# Reviewing a nanobody against a Bacillales N-acetyltransferase domain

The starting design was a 123-residue nanobody aimed at an N-acetyltransferase domain-containing protein from Bacillales. All structures and binding changes described here came from computation, not experiment. Numbering is sequential along each chain rather than by an antibody scheme.

Target: MITNQQLVINNLEEKLKVFTHAVSGELTKEEDFIIANTDIPTDTFNVVLPKSPNIKNAGKIRHGIDNFSHKKYPFSIWIDAQYLTEDWTKLMQEYDLEEAERNVMMKLENTLNVGQRISDQLIITNVKNNEELLKYIDVFMSLFEGTPEKDALESYFNKFSQVKLGSEVQMFIGCIDEMPVTTGLLIESKDSYGIYDVMTKETFRGKGIGSEMFQFLLNQTTDKQKPVVLQASDDGKNIYKRFGFMDVGEMVVFE

Starting design: QVQLQESGGGLVQPGGSLRLSCAASGDIPYFHAVGWYRQAPGHQRELVAVKIGKVLEIYTESVKGRFTISRDNARKMVYLQMNSLKPEDTAVYYCNALTFSPLGADPRSGTYWGQGTQVTVSS

A model of the two together, with the target as the first chain:
Amino acid sequence: MITNQQLVINNLEEKLKVFTHAVSGELTKEEDFIIANTDIPTDTFNVVLPKSPNIKNAGKIRHGIDNFSHKKYPFSIWIDAQYLTEDWTKLMQEYDLEEAERNVMMKLENTLNVGQRISDQLIITNVKNNEELLKYIDVFMSLFEGTPEKDALESYFNKFSQVKLGSEVQMFIGCIDEMPVTTGLLIESKDSYGIYDVMTKETFRGKGIGSEMFQFLLNQTTDKQKPVVLQASDDGKNIYKRFGFMDVGEMVVFE
Amino acid sequence: QVQLQESGGGLVQPGGSLRLSCAASGDIPYFHAVGWYRQAPGHQRELVAVKIGKVLEIYTESVKGRFTISRDNARKMVYLQMNSLKPEDTAVYYCNALTFSPLGADPRSGTYWGQGTQVTVSS
């Protein structure tokens, strides 16, 4: 039986696997952890994901983290709060990592009763080509104009644009009057769908556009019996409860 | 709704110091990145400083060594310490923040701007 936390973590593993492969990065997979190394200087995509409360492969973990440190690349550890044991805490102290974020892991059992989106101003399309990917990037990148982080993310997305993604990865862009204003990402893994990257440009926030994108993503699930998972801030989780999502755990980010 | 509010601006003599503060409402998720921008009359808004995560700080060349960005995650505060101020630093200063989780789907994810605070450096 797959636990609720495993539904979240396994979907996240699928995202890391697909996206790291898409940029010719290195995925190290062991029974107790996964390391995604994109060889790009951003902690957004360089991730250690613990899979067990105990470290069984300490040499391999340290080697993977040291690869980031030697290049002075930012990275993050994304850990289920249930795995915050002495093993992992000592490792985080060794690398001078501190808690940066706590997210609630949430699950919706199925999409059988998801209401239809009613809007004629927001046009949502699947990203199928490089032009549409540039629109996706535009929504994402507006804050980082003129910074090294922006360059790293552009390098990432440029590499990403050179591969075909399977049907298990669906990237969406929402436009108003042909202006890109919002994004969404839907990942299908074996036992769940995962929702990621719902972002809305500042000038369009507070107008329900992010919620419209979210409802659209729920309607894009083809297997209506399969659960949907996501992570939300503690302050934002009530938004998802209105769609029927329930808390199933907590993910902690160290940086 | 997430809101940012700057404070600490004012009139100061050349060579003086100011500390700008930016307070975020209590309903704000984790900040991925925080920053300060400024806009002088007749000019485009320009980057002053950005802090991404714990260790990455980026400054525009004209303020390096004089300005320091910092943050206090527990109090949800962002700061800009401005030393050795010059008349060309005169501008409206805006804080901004990116609330973003690359592994999450918070619909409030995105960029947020403050209202701005005036800094005037003159004798």

CDR3 made most of the contacts. Binder F100 lay against target F140 and M199, P102 and L103 against target W78, and the backbone of residues 103–105 hydrogen-bonded to target D197 and Q231. From CDR1, Y30 reached target E255, while K54 in CDR2 formed a salt bridge with target D96.

## Step 1: Y30W, I52R and Y112D

Y30W, I52R and Y112D against the target: no clear predicted effect. R52 in CDR2 added salt bridges to target D43 and E149, but W30 lost the tyrosine's hydrogen bond to target E255 and only grazed E98. Position 112 in CDR3 made little contact either way. The pose shifted, and gains and losses may have cancelled. The starting design stayed.

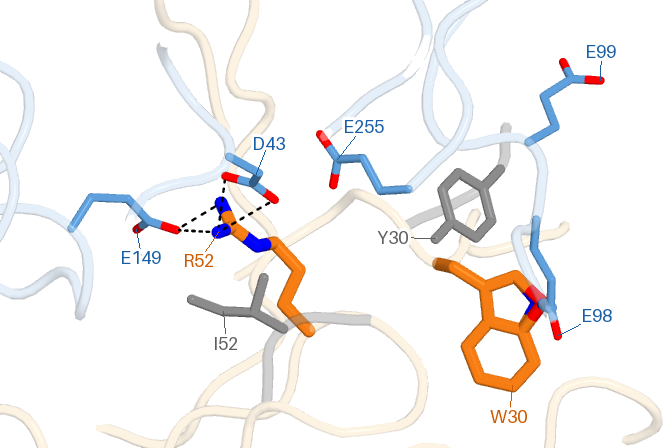
I52R and Y30W near target D43, E98, E149 and E255, with the old binder laid onto the new pose, old side chains gray, new ones orange and target residues blue. Each close-up shows one of several predicted models, with close polar atoms joined by dashes; the discussion ignores those that don't recur across predictions.

## Step 2: S101P, P102E and Y112F

Next came S101P, P102E and Y112F, which hurt predicted binding. No reliable pose emerged to explain why. Proline cannot donate the hydrogen bonds S101 made to target E101 and N103, and glutamate may have been a poor substitute for P102 against target T44 and W78. All three were dropped.

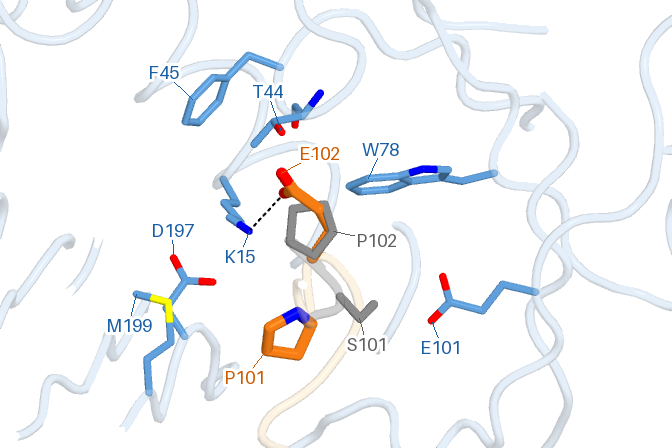
P102E and S101P with target K15, T44, W78 and E101.

## Step 3: F100L and S101D

The computed verdict on F100L and S101D: binding worsened. The pose was again uncertain. Leucine offered less surface for target F140 and M199, and aspartate may have been repelled by target E101, the serine's former partner. Neither was kept.

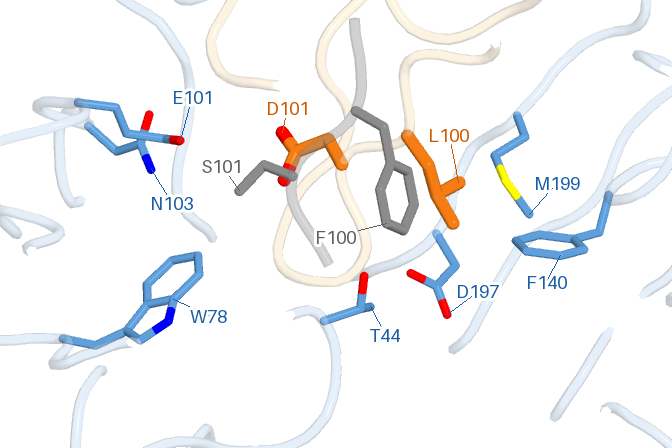
F100L and S101D with target E101, N103, F140 and M199.

## Step 4: G26H and L103E

G26H with L103E seemed to hurt modelled binding. The binder could not be placed with confidence. G26 in CDR1 had made no lasting contact, whereas L103 had rested on target W78, where a charge would plausibly be costly. The starting design remained the best so far.

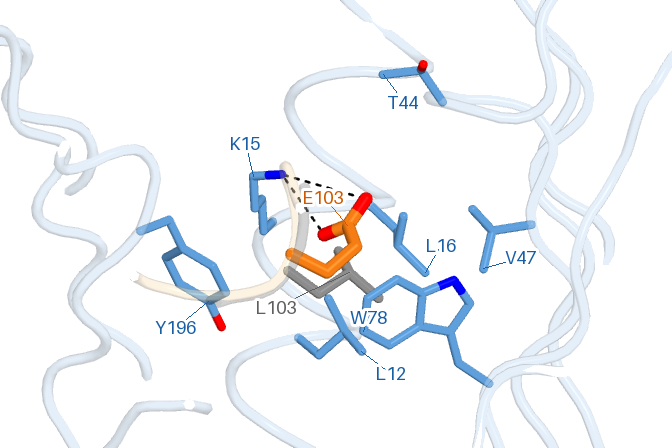
L103E among target L12, K15, L16, V47 and W78.

## Step 5: L56V, L98F and D106F

In this binder, L56V, L98F and D106F greatly boosted predicted binding. In CDR3, D106 had hydrogen-bonded to target S233; F106 instead nestled against target V198, G210, F214 and Y240, a largely nonpolar pocket suited to an aromatic ring. As the pose shifted, position 98 moved from target L143 and F144 to T147, and V56 in CDR2 gained contact with target P74.

Filling the pocket was a likely contributor, though no mutation was tested alone. All three were carried forward.

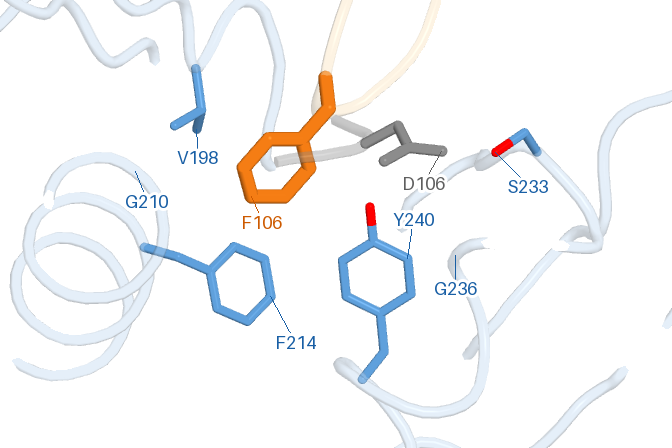
D106F with target V198, G210, F214, S233 and Y240.

## Step 6: V56R and G104I

V56R and G104I against the target: strongly favorable in the prediction. I104 kept the glycine's backbone hydrogen bond to target D197 and added side-chain contact with W78 and Q231. The longer R56 reached target P41 as well as P74, without forming a salt bridge. Added contact surface at either site could explain the gain. This became the best design so far.

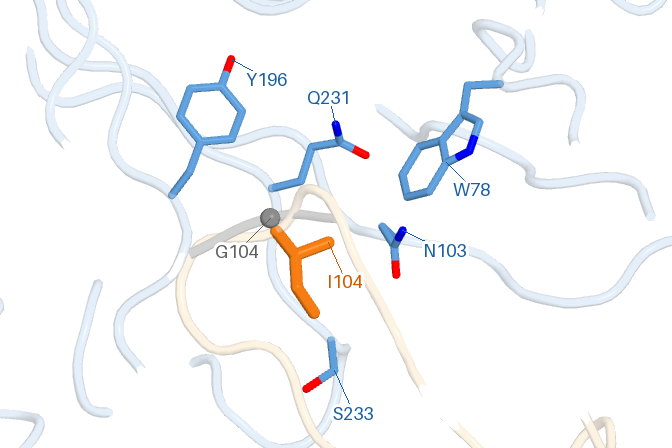
G104I with target W78, N103, Q231 and S233.

## Step 7: Y30F and P102S

Y30F and P102S followed, and left expected binding about the same. F30 touched target E98, A100 and E255 just as tyrosine had, suggesting the hydroxyl was dispensable. S102 largely let go of target T44 and W78, while neighboring L103 picked up target L16 and V47, perhaps compensating. Neither mutation was adopted.

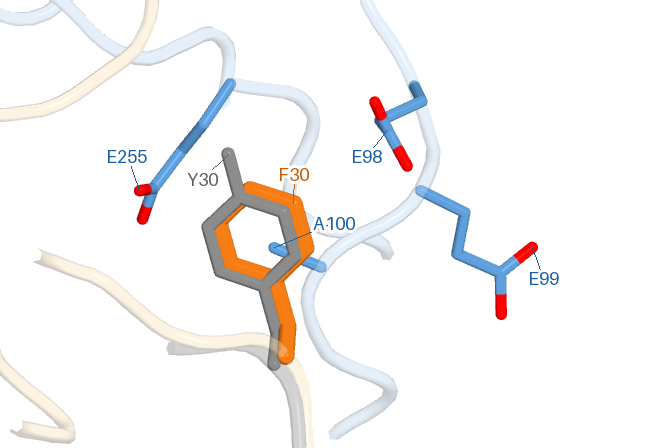
Y30F with target E98, A100 and E255.

## Step 8: V55A and L103D

The modelled verdict on V55A and L103D: binding worsened. A55 in CDR2 still touched target K72. D103 gained a salt bridge with target K15, but lost the backbone hydrogen bond to Q231 and sat near the like-charged D197. As with glutamate in step 4, an acid probably fit poorly beside target L12 and W78. Both mutations were discarded.

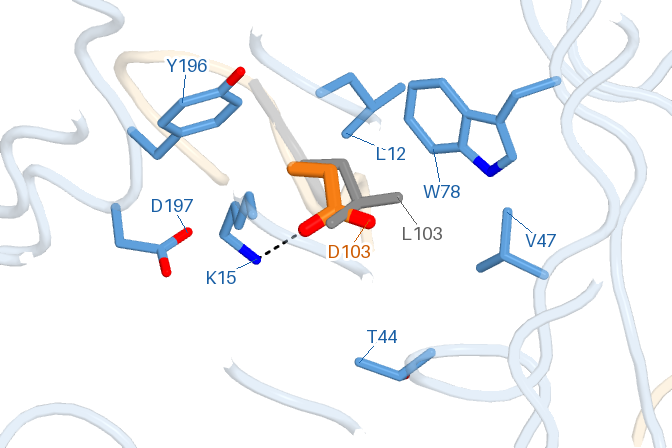
L103D with target L12, K15, W78 and D197.

## Step 9: H32K and I104T

H32K with I104T looked roughly neutral for predicted binding. In CDR1, K32 traded the histidine's hydrogen bonds to target D43 and E149 for a salt bridge with D43. T104 kept the backbone bond to target D197 but lost contact with W78. One change may have offset the other, and the step 6 design stayed.

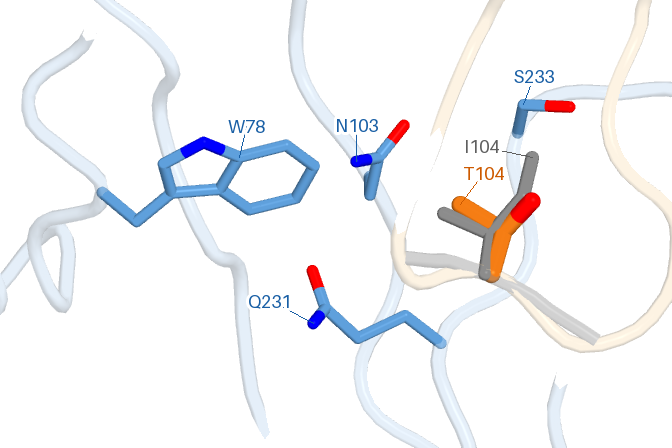
I104T with target W78, N103 and Q231.

## Step 10: F106L and P107D

Together, F106L and P107D sharply reduced computed binding. L106 stayed in the pocket but no longer reached target F214. P107 had lain against target D197 and M199; D107 gained a backbone hydrogen bond to target V198, but gave up proline's rigidity and brought a negative charge to an already acidic site. Either mutation could have been responsible, and neither was kept.

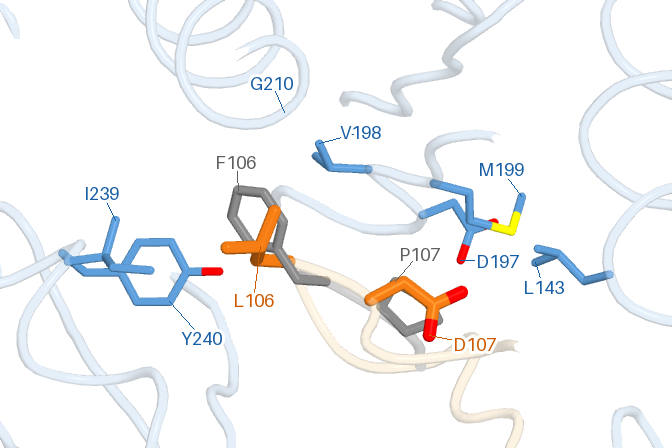
F106L and P107D with target D197, V198, M199, G210 and Y240.

## Step 11: F106D and S109L

F106D and S109L against the target: strongly unfavorable, as modelled. Restoring aspartate recovered the hydrogen bond to target S233 but surrendered the ring's pocket contacts. In CDR3, L109 lost the serine's hold on target L143 and bonded through its backbone to R205 instead. The result fit the reading of step 5, although S109L may have shared the blame. Both were dropped.

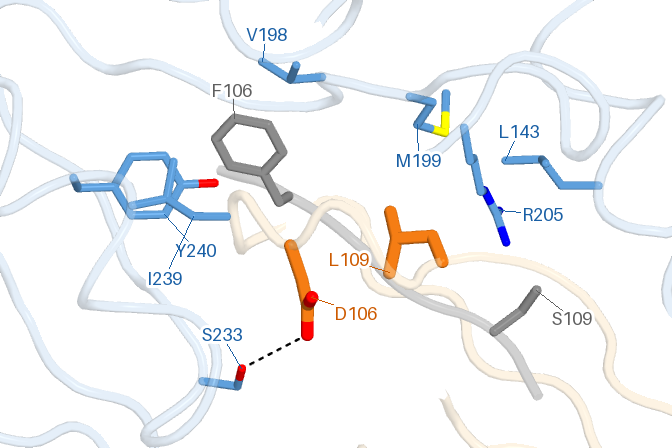
F106D and S109L with target L143, V198, R205, S233 and Y240.

## Step 12: H32W and F106W

Then came H32W and F106W, which hurt predicted binding badly. W106 touched target S211 but lost F214, suggesting the larger ring sat differently in the pocket. W32 kept a hydrogen bond to target D43 and lost the one to E149. These modest contact changes did not account for so large a drop. The step 6 design remained the best so far.

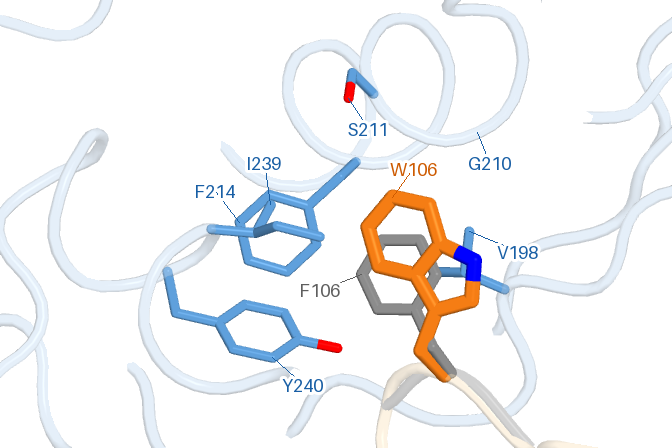
F106W with target V198, G210, S211, F214 and Y240.

## Step 13: H32K and T111N

The predicted verdict on H32K and T111N: binding improved. This time K32 formed salt bridges with both target D43 and E255, a good match for that acidic patch. In CDR3, T111 had lacked a stable partner, while N111 hydrogen-bonded to the backbone of target G146 and touched T147.

H32K had brought no net gain in step 9, so either I104T masked its benefit there or T111N mattered here. Both new mutations were carried forward.

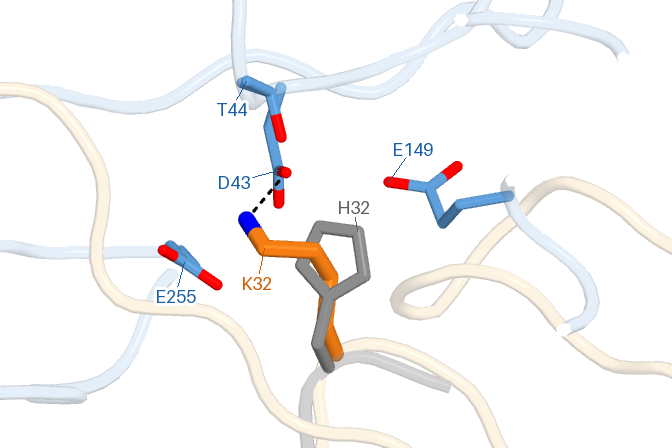
H32K with target D43, T44, E149 and E255.

## Step 14: K32Q, F100N and F106L

K32Q, F100N and F106L appeared to weaken computed binding. Uncharged Q32 lost both salt bridges. F100 had rested on target T44 and F144; N100 still touched F144 and hydrogen-bonded to T44, but offered less nonpolar surface. L106 retained only target V198 in the pocket. With three plausible causes, none could be singled out, and the step 13 design stayed.

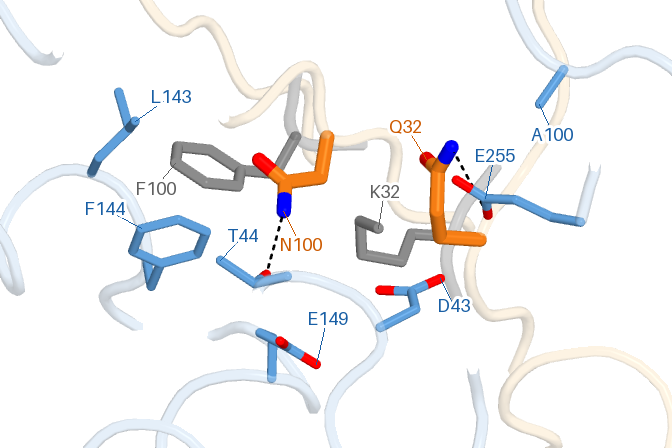
F100N and K32Q with target D43, T44, F144 and E255.

## Step 15: R56K and F106H

In this binder, R56K and F106H reduced predicted binding. K56 kept target P41 but lost P74. H106 still touched target V198, F214 and Y240, even hydrogen-bonding to Y240, but lost G210. A more polar ring may have suited the pocket less well, though R56K could also have contributed. Neither was adopted.

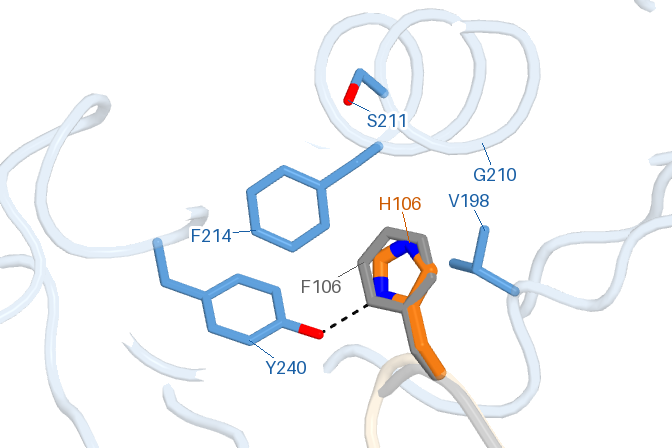
F106H with target V198, G210, F214 and Y240.

## The resulting design

The best overall was the step 13 design, which carried H32K, L56R, L98F, G104I, D106F and T111N. It was predicted to bind far better than the start, with a confidently modelled interface.

Final design: QVQLQESGGGLVQPGGSLRLSCAASGDIPYFKAVGWYRQAPGHQRELVAVKIGKVREIYTESVKGRFTISRDNARKMVYLQMNSLKPEDTAVYYCNAFTFSPLIAFPRSGNYWGQGTQVTVSS

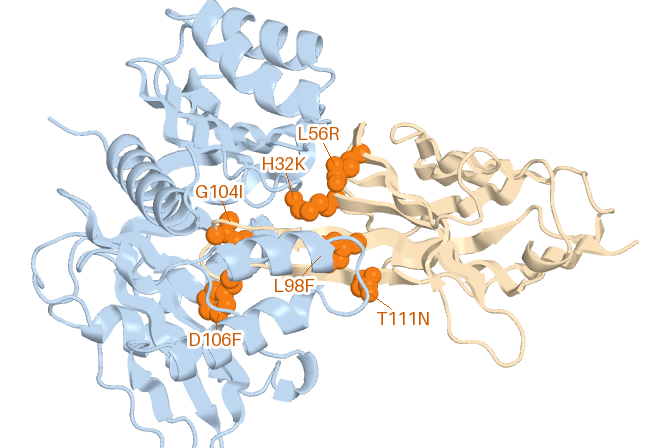
The whole final complex, with the target pale blue, the binder pale orange and side chains that differ from the start as orange spheres.

## What this target wants from a binder

The predictions favored a hydrophobic CDR3 held by backbone hydrogen bonds from residues 103–105 to target D197, V198 and Q231. Phenylalanine at binder position 106 best suited the pocket of target V198, G210, F214 and Y240. Designs that replaced it with leucine, aspartate, tryptophan or histidine all fared worse, though each carried other mutations. Leucine at 103 and isoleucine at 104 covered target W78, and phenylalanines at 98 and 100 met target F144.

Around that core, the favored design had lysine at 32 for target D43 and E255, lysine at 54 for target D96 and E98, arginine at 56 across target P41 and P74, and asparagine at 111 for the backbone of target G146. Y30F and P102S were tolerated together.

The predictions argued against acids in the middle of CDR3: every step that introduced one at 101, 102, 103, 106 or 107 lost ground, even when it brought a new salt bridge or hydrogen bond.